The target is the very-short-patch-repair endonuclease from Saccharopolyspora.

Target sequence: MDGRAESIPESVLRVELNLRGLDPTSQLEVFAEGRFIARVDLAFPAERVAVEYDGHWHAGPEQFRRDEARRLRLNESGWIVIVVTNKHMQTSIDHVVSSIHEALTHRRNGSFN

Starting minibinder: MIKVEDLPEEFKEFLKYFAKFYDYYIESIIEVENGYAVKIVGIRAGTNYPPMTFYVLAKKENQ

Structure prediction before any mutation:
């Protein structure tokens, strides 16, 4: 099977989140008005927070445009998207988790949908 | 050109919250059907950690 499976970095990120009390849904397919928008690496559906591992930190212009367009569609559907790189995983994982907690807290308080 | 001051008030409240945790800049604001897609690049306040990118929708106010 091709690149639809959770990758090793995504699995590591999920485990790190689990160890810190966060329980995202892996590989969530997002739909808006019955149309497929994107498959999100790690998702918190109730809060509409998406966490994506970006293994293509230097991706060419075409891949960059496709990624940006996909994230724009997620945004239009009400999702916050947080992008995590390998460098974050290696140097600042506790702050990645904090960033996710802060986004979840904001959404749970209901002051911004 | 869309500026932060033109964004909905609820989104400006989000930015005040976000500023508690990040030194940030707005990389882009793109008008979309239901608001503004805002790309934010932030460095965790008080650190030299790698910048993080956040994509957040600023919904249009009901005004």

Every structure and binding outcome here was predicted by computer, and none was measured.

The first design made the replacement N48→D in a binder loop, and the model said it strengthened the interface. Neither the asparagine nor the aspartate kept up any contact with the target, so the contacts did not explain the gain. D48 became part of the working design.

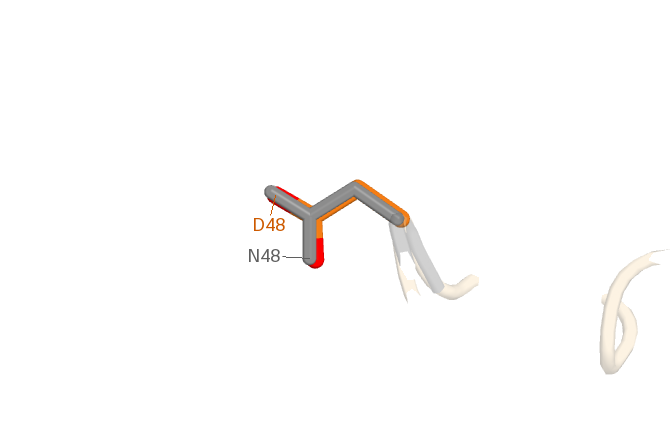
N48→D, with no target residue near enough to draw; close-ups show the old side chain in gray, the new one in orange and target residues in blue. Dashes in these pictures mark polar contacts in a single prediction; only those that persist from model to model count as bonds in the text.

If P51→S was made, the prediction went, the binder would bind far worse. This loop proline had hydrogen-bonded through its backbone to the target's H88, and with serine the model could no longer place the binder reliably. Proline restricts the backbone, so it may have held the loop in shape for that bond. P51 stayed.

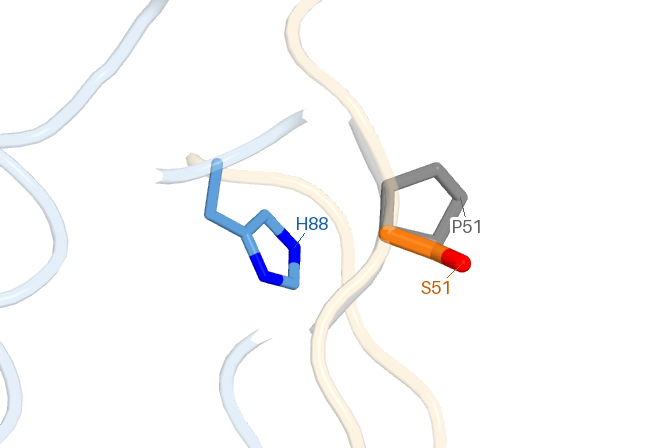
P51→S beside the target's H88.

The complex bearing E10→K and Y49→D was predicted to be tighter than that of the working design. In the binder's first helix, E10 had made no lasting contact, and lysine only grazed the target's G110. In the loop, Y49 had rested against the target's T91, S92 and H95. Aspartate gave up T91, kept the other two and added a hydrogen bond to H95, a natural partner for a carboxylate. That bond may have helped, but neither replacement was tested alone. Both were carried forward.

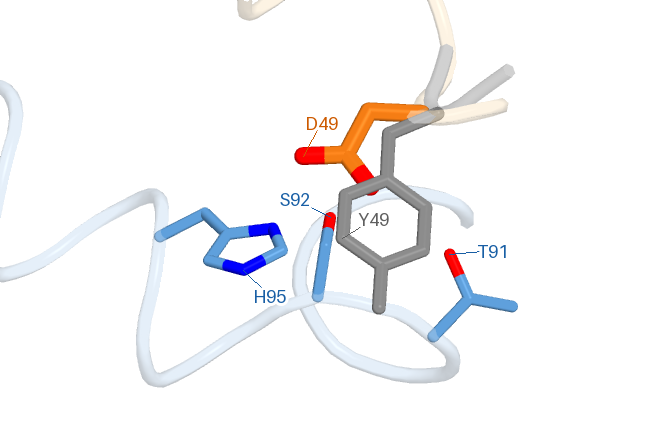
Y49→D with the target's T91, S92 and H95.

Next came Y17→F in the first helix: a worse binder, by prediction. The tyrosine had hydrogen-bonded to the backbone of the target's E102 and lain against E102 and H106. Phenylalanine, which lacks only the hydroxyl, held none of these contacts, suggesting that the hydroxyl anchored the whole ring. The working design kept Y17.

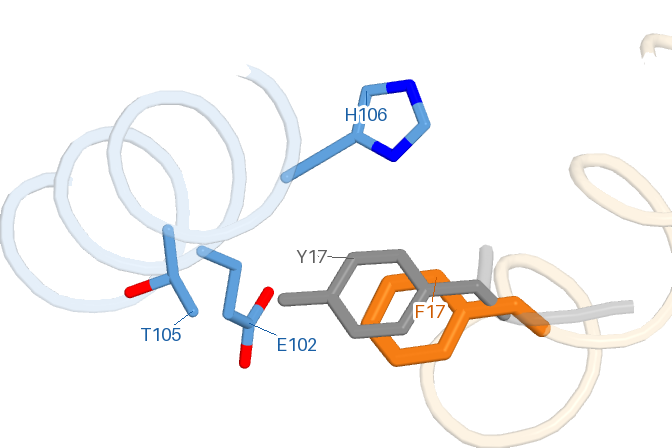
Y17→F with the target's E102, T105 and H106.

With F54→E introduced, predicted affinity fell steeply. F54, in the binder's third strand, had pressed against the target's I82 and S99, and the glutamate version yielded no trustworthy complex. The likely cost was the loss of a large, flat ring fitted between a target strand and helix, perhaps compounded by a charge next to the greasy I82. The replacement was dropped.

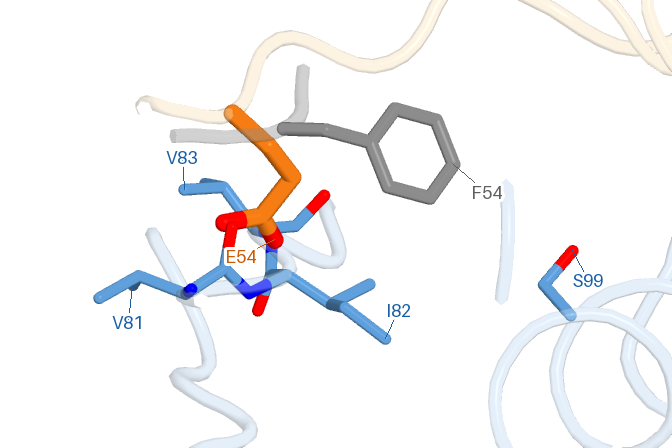
F54→E, laid onto the earlier design's pose, with the target's V81, I82, V83 and S99.

The model said that Y55→F and L57→M, both in the third strand, together weakened the interface. Phenylalanine kept the tyrosine's contacts with the target's E68, R71, V81 and V83, and its backbone bonds to N75 and V81, but lost the hydrogen bond to E68. Methionine touched the target's N75, as leucine had, and also reached E76, while the binder's N34 lost its bond to the E76 backbone. Either missing bond could have mattered, and the pair was set aside.

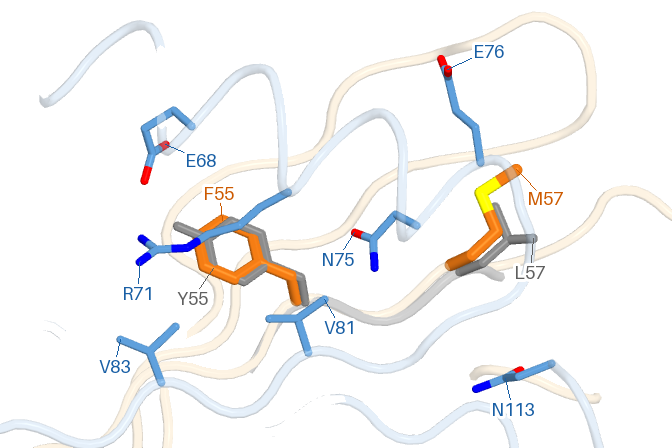
Y55→F and L57→M with the target's E68, R71, N75, E76, V81, V83 and N113.

With F54→L, the binder was expected to bind far worse. The contacts with the target's I82 and S99 gave way to a complex the model could not settle on. Since leucine is nonpolar and uncharged, charge alone was unlikely to explain the glutamate result. The site appeared to need the size and shape of the ring, and F54 remained.

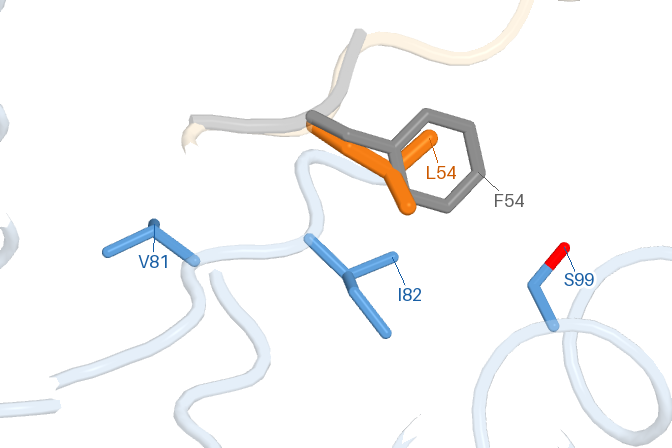
F54→L with the target's V81, I82 and S99.

The complex carrying M52→I, at the start of the third strand, was modelled as looser. Methionine had touched the target's I82, H88 and V96, and the shorter, branched isoleucine no longer reached V96. Nearby, the binder's P51 lost its bond to H88 and T53 its side-chain contact with the target's V83. New hydrogen bonds from the binder's D49 and Y55 to the target's S92 and R71 evidently did not compensate. Methionine's reach and flexibility seemed to suit the spot, and it was retained.

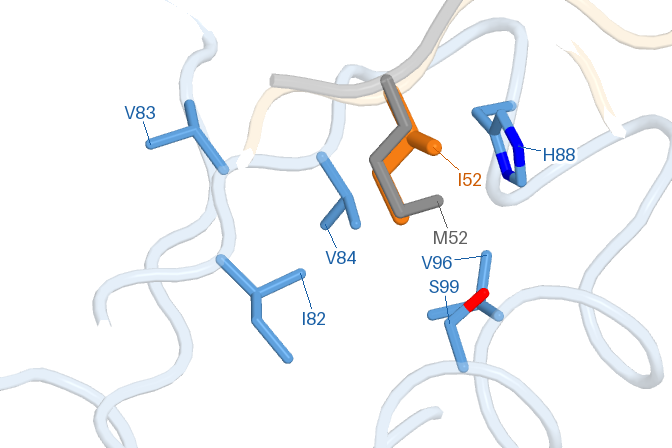
M52→I with the target's I82, V83, V84, H88, V96 and S99.

For F21→H in the first helix, the forecast was a worse binder. Histidine kept the phenylalanine's contact with the target's E102 and added a hydrogen bond to it. The binder's R44 also gained a bond to the target's S99, and its K59 a contact with the target's N113. These gains did not account for the decline, though a smaller, more polar ring may have filled the space less well. F21 stayed.

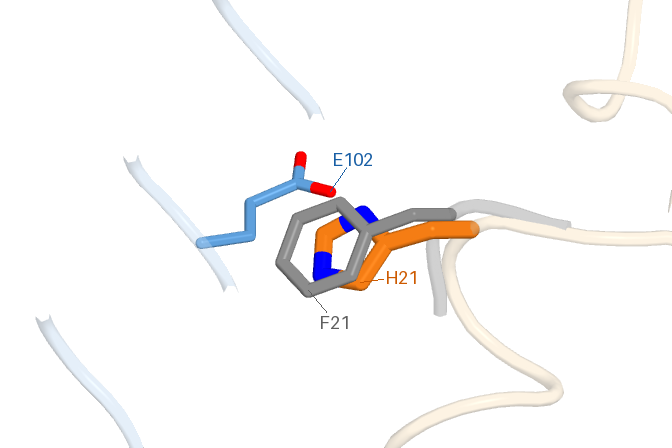
F21→H beside the target's E102.

With V32→T in a binder loop, computed affinity held about steady. Both side chains leaned on the target's E76. Threonine has nearly the shape of valine, and its hydroxyl found no new bond across the interface. The working design kept valine.

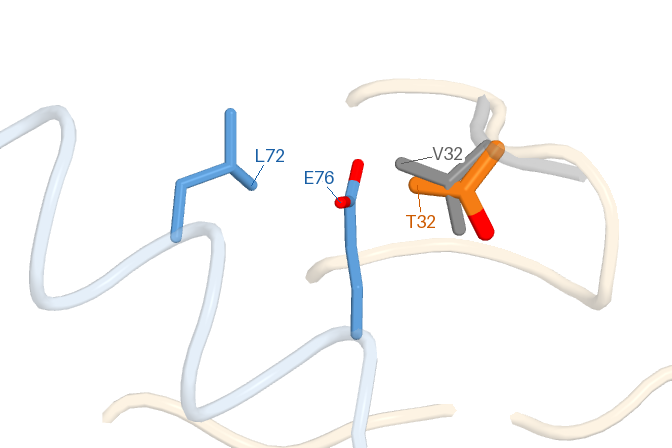
V32→T with the target's L72 and E76.

According to the model, A37→P in the binder's second strand strengthened the interface. Alanine had only brushed the target's L72 and N75, whereas proline settled against L72, and the binder's L57 gained a contact with the target's E76. A compact nonpolar ring plausibly filled the gap beside the leucine without crowding it. P37 joined the working design.

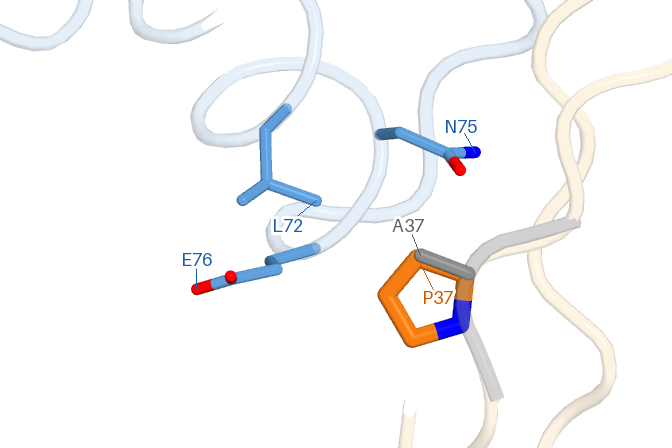
A37→P with the target's L72, N75 and E76.

If F21→L and P51→M were made together, binding was predicted to be far worse. F21 had sat against the target's E102 and P51 had bonded to its H88, but the new design had no dependable placement. The blame could not be divided, although losing this proline had already been enough to unsettle the complex once. Neither replacement was kept.

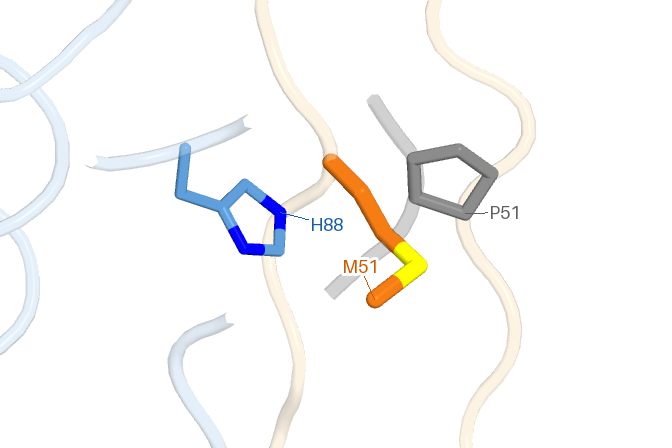
P51→M, laid onto the earlier design's pose, beside the target's H88.

The complex with P37→H came out far looser in the prediction. Histidine kept proline's contact with the target's L72, and also touched and hydrogen-bonded to N75, while the binder's R44 gained a bond to the target's S99. However, the binder's Y17, Y55 and L57 lost close contact with the target's E102, N75 and E76, respectively. The bulkier ring probably nudged the binder out of its seat, so P37 remained.

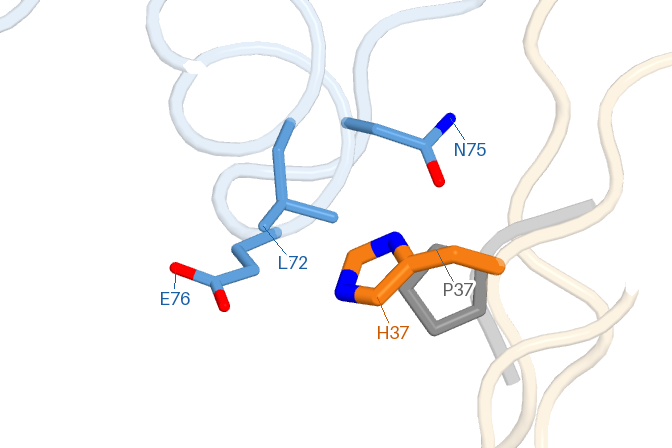
P37→H with the target's L72, N75 and E76.

Then came Y22→K in the first strand: a much worse binder, as modelled. Tyrosine had hydrogen-bonded to the target's S99, while lysine found no lasting partner. The binder's Y17 and R44 also lost their hold on the target's E102, including the R44 salt bridge. Its D49, M52 and L57 made new contacts with the target's S92, H95 and N75, which suggested a shift to a poorer fit. Y22 was retained.

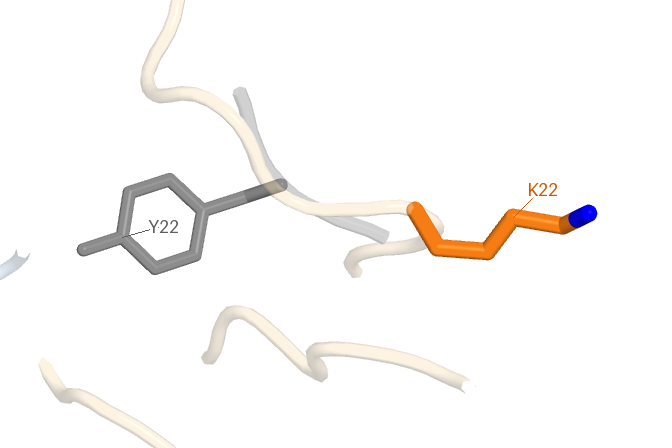
Y22→K, with the old binder laid onto the new pose and no target residue near enough to draw.

With F54→D and K59→E introduced in the third strand, expected affinity dropped sharply. F54 had met the target's I82 and S99, and K59 its N113, but the model found no convincing arrangement for the new pair. Removing the ring was probably sufficient, given the earlier replacements at 54, so little could be learned about K59. Both were discarded.

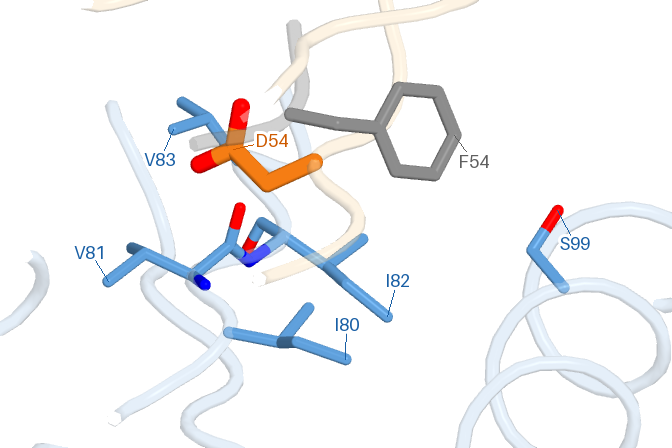
F54→D, laid onto the earlier design's pose, with the target's I80, V81, I82, V83 and S99.

The model said that F14→R and F21→Y, both in the first helix, greatly weakened the interface. Arginine lost the phenylalanine's contact with the target's H106, and Y21 only skimmed its E102. The binder's Y17 let go of E102 and its L57 lost side-chain contact with the target's N75, although R44 again bonded to the target's S99. The helix's aromatic residues seemed to work as a group, but neither replacement could be singled out, and neither was kept.

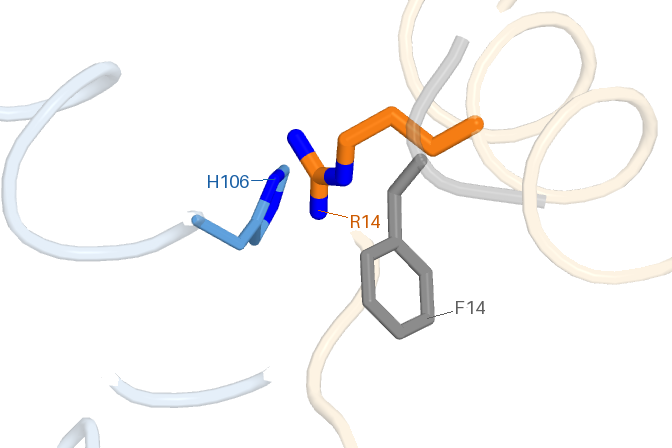
F14→R beside the target's H106.

The best design overall therefore carried E10→K, A37→P, N48→D and Y49→D. It had a confidently modelled interface and was predicted to bind far better than the starting minibinder.

Final sequence: MIKVEDLPEKFKEFLKYFAKFYDYYIESIIEVENGYPVKIVGIRAGTDDPPMTFYVLAKKENQ

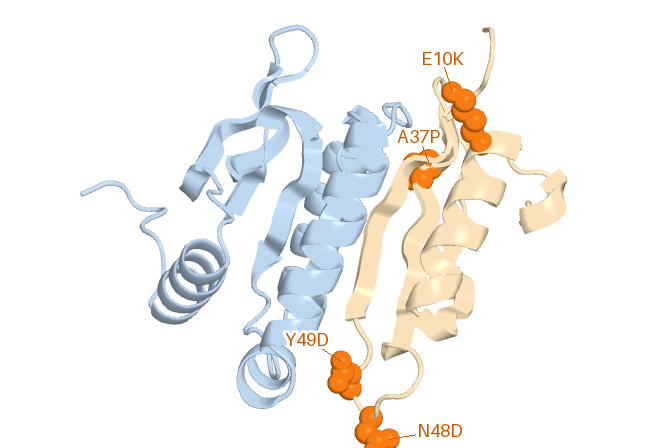
The whole final complex, with the target in pale blue, the binder in pale orange and the side chains that differ from the start as orange spheres.

For this target, the predictions favored a binder strand paired backbone to backbone with the target's V81 and V83, through the binder's Y55 and T53. Along it, they favored a long, flexible M52 reaching the target's V96, the ring of F54 against I82 and S99, and probably a hydroxyl at 55 for E68, which also formed a salt bridge with the binder's K39. The preceding loop did best with proline at 51, beside the target's H88, and aspartates at 48 and 49, though D49 was tested only together with K10.

Against the target helix bearing S99, E102 and H106, the models preferred the binder's aromatic F14, Y17, F21 and Y22, with both tyrosines making hydrogen bonds and R44 pairing with E102. By the target's L72, they preferred a compact proline at binder position 37, while 32 accepted valine or threonine. The predictions argued against giving up F54, P51 or Y22, removing the Y17 hydroxyl, or adding a polar ring at 21 or 37, where an extra hydrogen bond still came with weaker predicted binding.